Biochemist: The target is a DsbA family protein from Salmonella enterica.

Target sequence: MTLNKTVTSDVQENTTIVEFFSFYCPPCYFFSQKLGIDNAIRDSLPAGQKMVKYHAGFLGELGDELTRAWSVAMVAGLEERVEPLLFDAVMVSRTLKTPEDIRAVFVKAGLSAEEYDRMLTSQEVAS

Starting binder: QLEILAGDGRLLVANFEDEDGDEMEVVFEFIPDEDEVEVRAYYADDEDKPSILRAPVSDLKRLIPIIIERIDEYRRRWRERRQ

Structural biologist: All the structures and binding outcomes we discuss are computed, and none is measured.

Biochemist: What does A41V+R70H do to the binder?

Structural biologist: It is predicted to destabilize the complex severely, leaving no reliable pose. The binder's Ala41 lay against target Phe31, while its helical Arg70 hydrogen-bonded to the backbone of target Leu35 and touched Ile37 and Ala40. Histidine may be too short for that bond, though valine could share the blame. We keep the start as the working design.

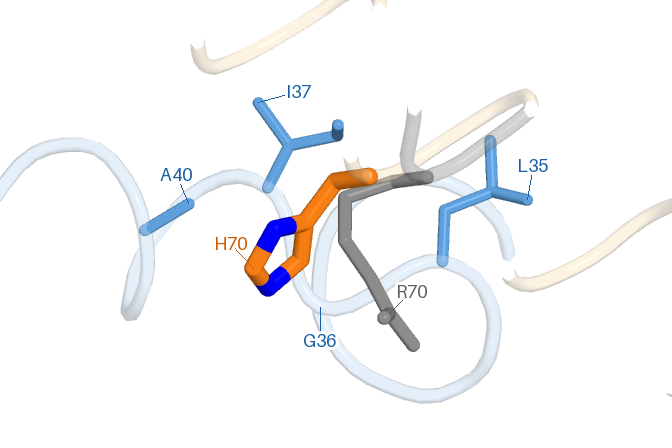
R70H near target Leu35, Ile37 and Ala40, with the old side chain gray, the new one orange and target residues blue. Only one of the repeated predictions is pictured each time, with dashes for its possible hydrogen bonds; the description keeps to bonds found in a majority of the models.

Biochemist: And D59T+Y74E?

Structural biologist: The modelled interface deteriorates sharply, and the binder's placement becomes uncertain. In its helix, Asp59 hydrogen-bonded to target Gln49, and Tyr74 rested on target Phe30 and Leu35. Glutamate plausibly suits those nonpolar partners poorly, since burying a charge is costly.

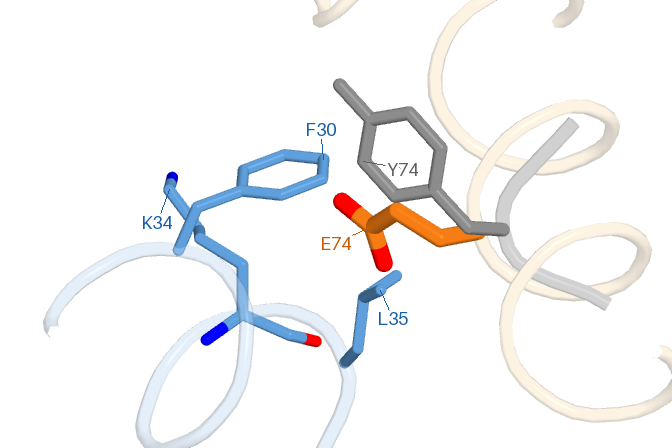
Y74E beside target Phe30, Lys34 and Leu35.

Biochemist: How does D8S+M24E+P50E+S51P fare?

Structural biologist: It is predicted to bind far worse, and in a different pose. Binder Met24 touched target Pro27 and Phe30, Ser51 touched Cys28, and Pro50 grazed the Cys25 region. None of their replacements holds a steady contact, and position 8 has none either way. The added charges may be unwelcome here, and proline could distort the binder strand that pairs with the target.

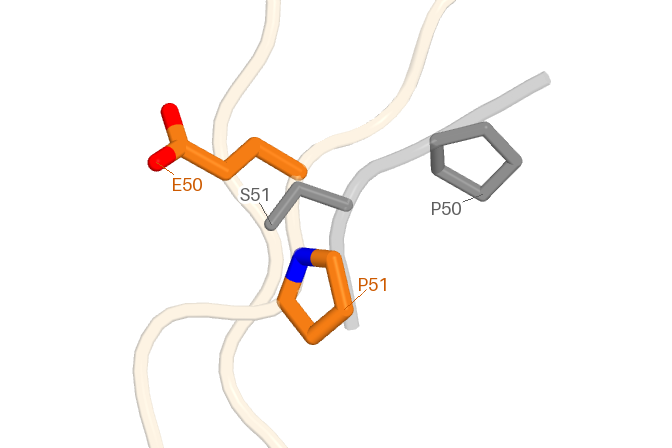
S51P and P50E, with the old binder laid onto the new pose and no target residue close enough to draw.

Biochemist: What about E19Q+E34R+A55E+R70Q?

Structural biologist: By the model, it is much less likely to bind, and no dependable pose emerges. Binder Glu19 formed a salt bridge with target Lys34, which neutral glutamine cannot make. Glu55 puts a charge where alanine met target Ile17, and Arg70 is replaced again. Any of these could matter, while binder Glu34 only brushed target Asn14.

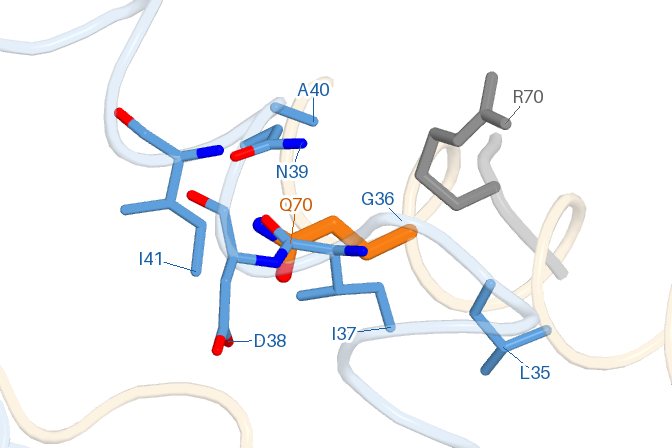
R70Q overlaid on the earlier pose, near target Leu35, Ile37 and Ala40.

Biochemist: What happens with M24Y+P50L+L53M+R62Q?

Structural biologist: The modelled interaction gets much weaker, with no trustworthy arrangement. Binder Leu53 sat against target Ile17, and Arg62 hydrogen-bonded to target Ser44 and Gln49 while touching Pro46. Glutamine has less reach and fewer donors than arginine, which may hurt, as may reshaping the nonpolar contacts around binder positions 24, 50 and 53.

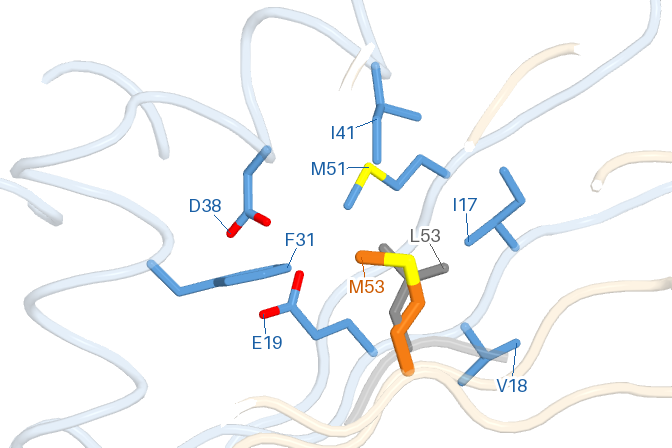
L53M among target Ile17, Phe31 and Ile41.

Biochemist: How about E19Q+E36L+I66Q+I71Y?

Structural biologist: This variant is predicted to bind far worse and cannot be placed with confidence. It gives up the charge facing target Lys34 and puts a polar group where binder Ile66 met target Ala40. Binder Ile71 only skimmed target Leu35, so tyrosine might crowd that spot. Binder Glu36 had no lasting contact.

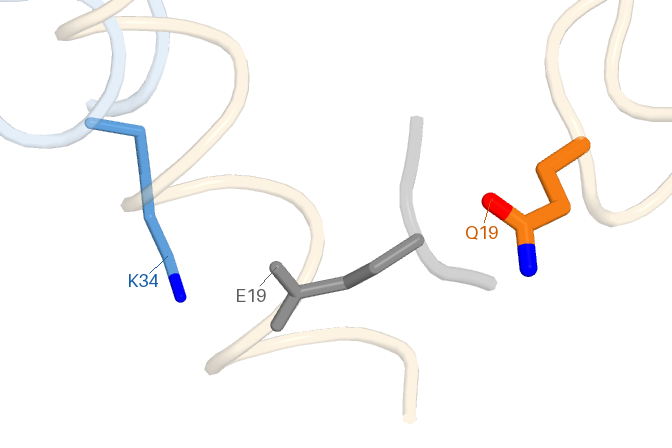
E19Q overlaid on the earlier pose, near target Lys34.

Biochemist: And E36R+Y74I?

Structural biologist: A large destabilization is predicted, again without a credible pose. Of these binder positions, only 74 had steady contacts, so I suspect the loss of its ring against target Phe30 and Leu35. Being nonpolar may not be enough there, although the charge reversal at 36 could act indirectly.

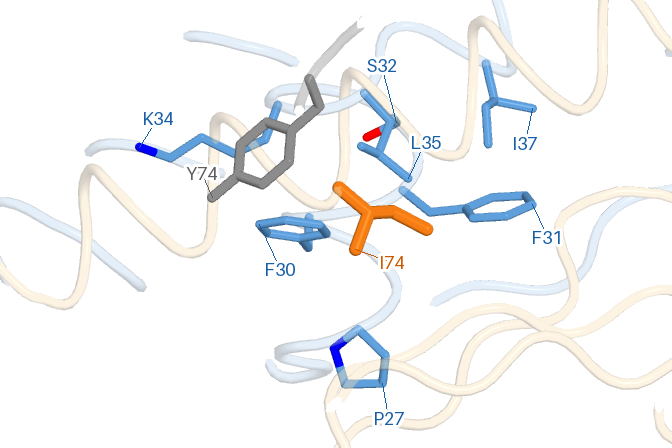
Y74I overlaid on the earlier pose, near target Phe30, Phe31 and Leu35.

Biochemist: What comes of F16A+D59S?

Structural biologist: The modelled interaction gets weaker. Binder Ser59 preserves the hydrogen bond to target Gln49, whereas Ala16 hardly reaches the target Phe30 that phenylalanine lay against. The missing aromatic contact is the likelier cause, though the mutations are not separated.

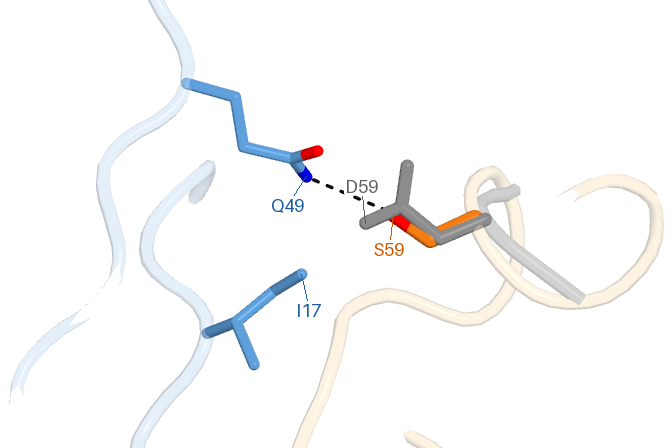
D59S beside target Ile17 and Gln49.

Biochemist: What does the model make of E19D+V26A+A41P+R70Q?

Structural biologist: The binder becomes much less likely to bind, by the model, and its position is unresolved. Asp19 keeps the charge but has less reach toward target Lys34. Binder Ala41 and, faintly, Val26 touched target Phe31, and proline at 41 removes a backbone donor from a strand. With Arg70 also gone, no single cause stands out.

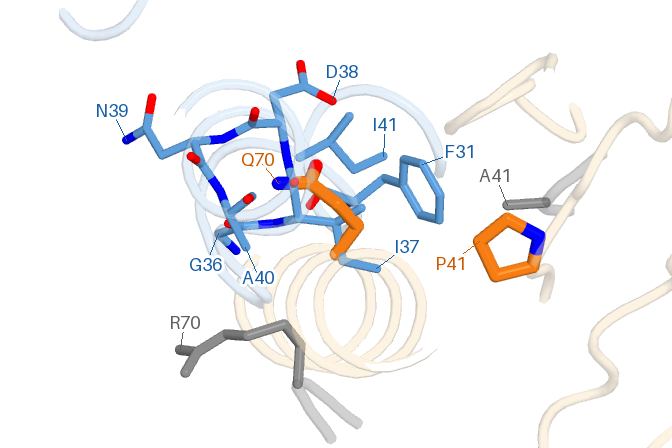
R70Q and A41P overlaid on the earlier pose, near target Phe31, Ile37 and Ala40.

Biochemist: And F16L+V26D+R54W+I71G?

Structural biologist: The modelled interface deteriorates badly, yielding no firm pose. Binder Arg54 bonded to target Val18 through its backbone, which tryptophan could in principle do too. Other suspects are the ring lost beside target Phe30, a charge introduced near target Phe31, and a glycine that may loosen the binder's helix.

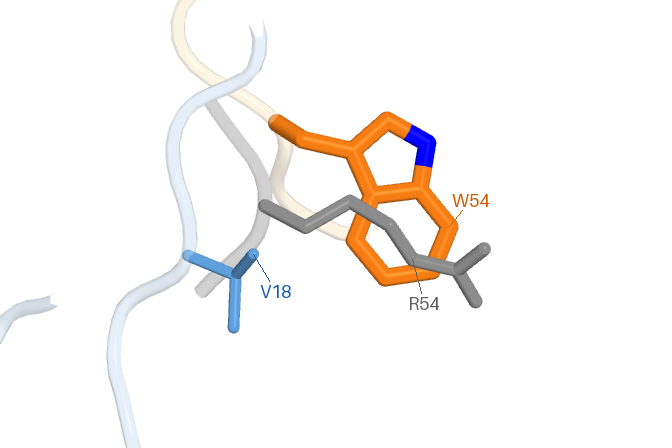
R54W overlaid on the earlier pose, near target Val18.

Biochemist: How does R54N+A55G+R62M+Y74W turn out?

Structural biologist: It is predicted to destabilize the complex greatly, and the model settles on no convincing placement. Methionine cannot reproduce Arg62's hydrogen bonds to target Ser44 and Gln49, and tryptophan may not fit where Tyr74 did. Asparagine and glycine could also unsettle the binder strand running along target Ile17 and Val18. The start remains our working design.

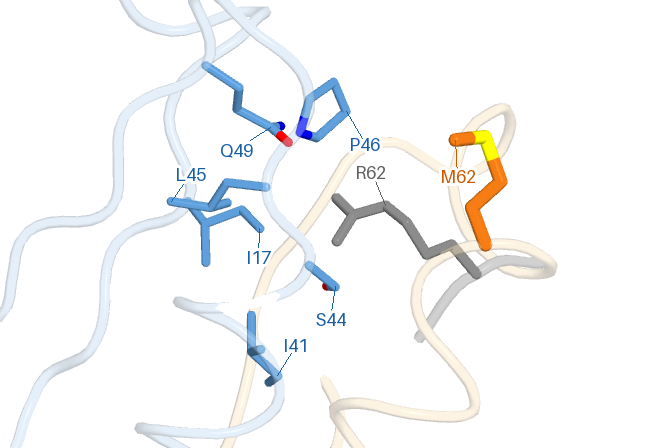
R62M overlaid on the earlier pose, near target Ser44, Pro46 and Gln49.

Biochemist: What about A41M+R54V?

Structural biologist: The modelled interface improves, and this becomes the working design. Where binder Ala41 reached only target Phe31, methionine also meets Pro27, Phe30 and Leu35. Binder Ser51 gains contact with Pro27 and Phe31, and Leu53 with Phe31. Val54 retains the backbone bond to target Val18. Flexible methionine seems to fill a hydrophobic hollow, while valine's preference for strands may help too, so neither gets sole credit.

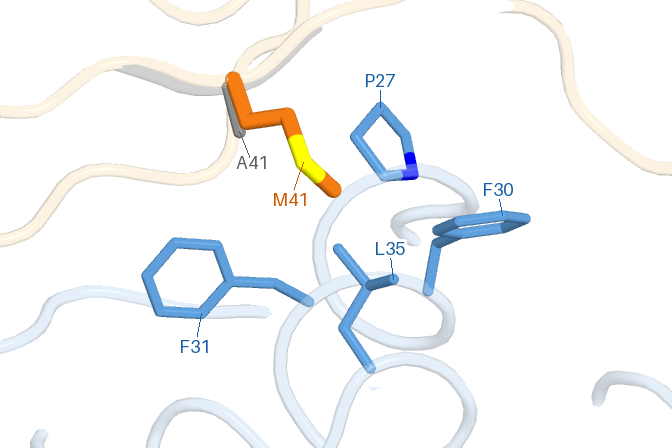
A41M among target Pro27, Phe30, Phe31 and Leu35.

Biochemist: What does Y42L+I66V do on that background?

Structural biologist: It is predicted to bind far worse, so we drop it. Binder Val66 still touches target Ala40 and Ile41, as isoleucine did, and Leu42 loses only a glancing contact with target Pro27. Nearby, binder Tyr43 separates from target Pro26, and Ser51 from Pro27. The sheet may shift, but these contacts don't fully explain so large an effect.

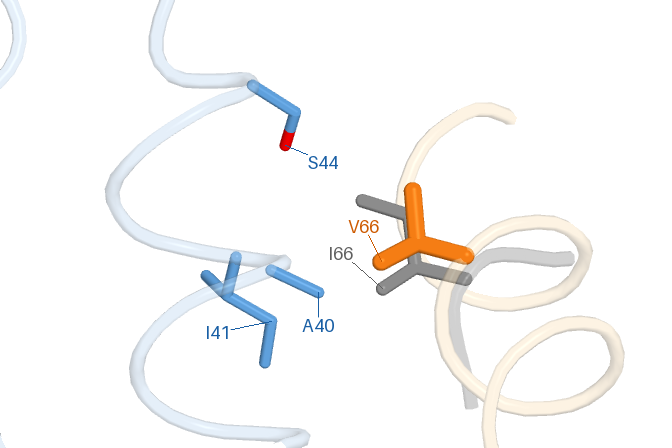
I66V beside target Ala40, Ile41 and Ser44.

Biochemist: And D22N+K49I+S51V+I67V?

Structural biologist: The modelled interaction gets stronger, and all these mutations join the working design. In a binder loop, Lys49 merely grazed target Cys25 and Pro27, whereas isoleucine settles against Cys25 and Leu59. Val51 keeps serine's contacts with target Cys28 and Phe31, trading Pro27 for target Glu19. Binder Val67 still meets target Ile37, and position 22 stays without steady contact. Nonpolar cover near the cysteines is a plausible explanation, though no mutation is isolated.

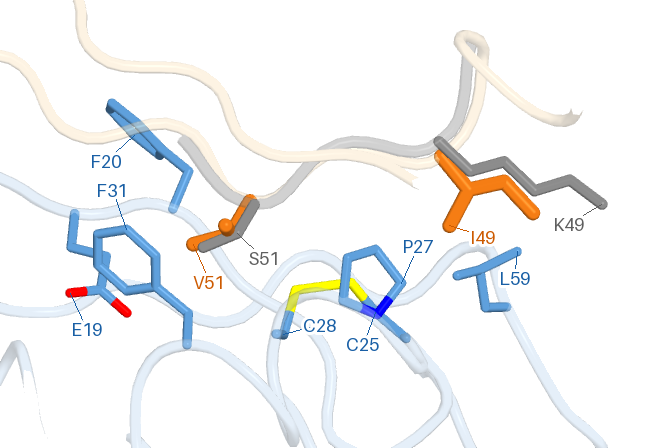
S51V and K49I near target Glu19, Cys25, Cys28, Phe31 and Leu59.

Biochemist: What happens with I52H+L53A+P56N+R62Q?

Structural biologist: Binding is predicted to be much worse. Binder His52 keeps the backbone bond to target Phe20, and Asn56 still touches target Thr15. But Ala53 gives up leucine's contacts with target Ile17 and Phe31, touching target Glu19 instead, and Gln62 loses arginine's bonds to Ser44 and Gln49. Binder Asp59 also releases Gln49, and Ile49 swaps target Cys25 for Phe58. Strand pairing alone apparently cannot make up for these losses, and the working design stands.

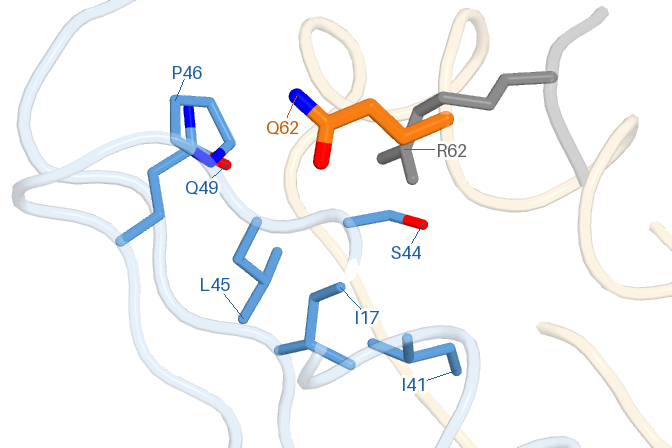
R62Q near target Ser44, Pro46 and Gln49.

Biochemist: How about F16D+E19D+M41F+R70E?

Structural biologist: This is predicted to destabilize the complex heavily, with no reliable pose. Asp16 puts a charge by target Phe30, Asp19 shortens the reach to target Lys34, and rigid Phe41 may not fit methionine's space. Glutamate also cannot donate Arg70's hydrogen bond to the backbone of target Leu35. We discard the variant.

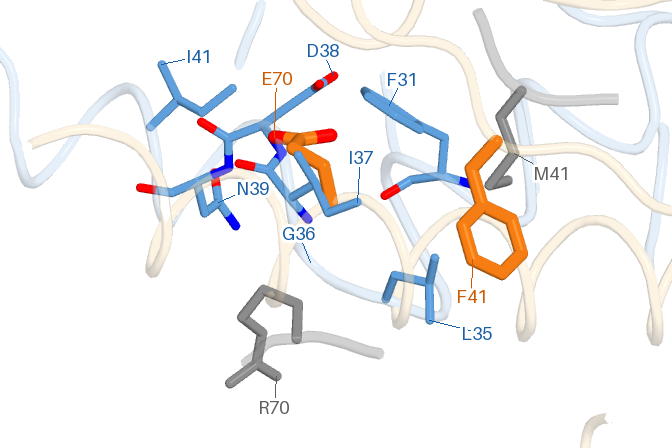
R70E and M41F overlaid on the earlier pose, near target Phe31, Leu35 and Ile37.

Biochemist: Which design comes out best overall?

Structural biologist: The one carrying D22N+A41M+K49I+S51V+R54V+I67V. It is predicted to bind far better than the start, with a confidently modelled interface.

Its sequence is: QLEILAGDGRLLVANFEDEDGNEMEVVFEFIPDEDEVEVRMYYADDEDIPVILVAPVSDLKRLIPIVIERIDEYRRRWRERRQ

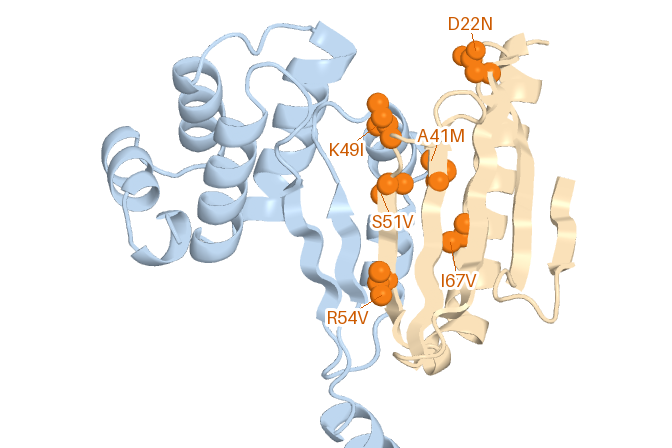
The final complex, with the target pale blue, the binder pale orange and side chains that differ from the start as orange spheres.

Biochemist: So what does this target want from a binder?

Structural biologist: The predictions favor a binder strand that pairs, through positions 52 and 54, with the backbone of target Phe20 and Val18, surrounded by well-fitted nonpolar side chains. Binder Met41 covers target Pro27, Phe30, Phe31 and Leu35, Ile49 and Val51 cover the cysteines, and Leu53 meets Ile17 and Phe31. Aromatic rings at binder positions 16 and 74 flank target Phe30, while aliphatic residues at 63, 66 and 67 face target Ile37, Ala40 and Ile41.

The favored polar anchors are long side chains: binder Glu19 for target Lys34, Arg62 for Ser44 and Gln49, and Arg70 for the Leu35 backbone.

The predictions argue against shortening or neutralizing those anchors, placing charges against the hydrophobic patch, and putting proline or glycine into the contacting strands and helix. Since every variant combines mutations, these preferences are inferences rather than effects of single residues.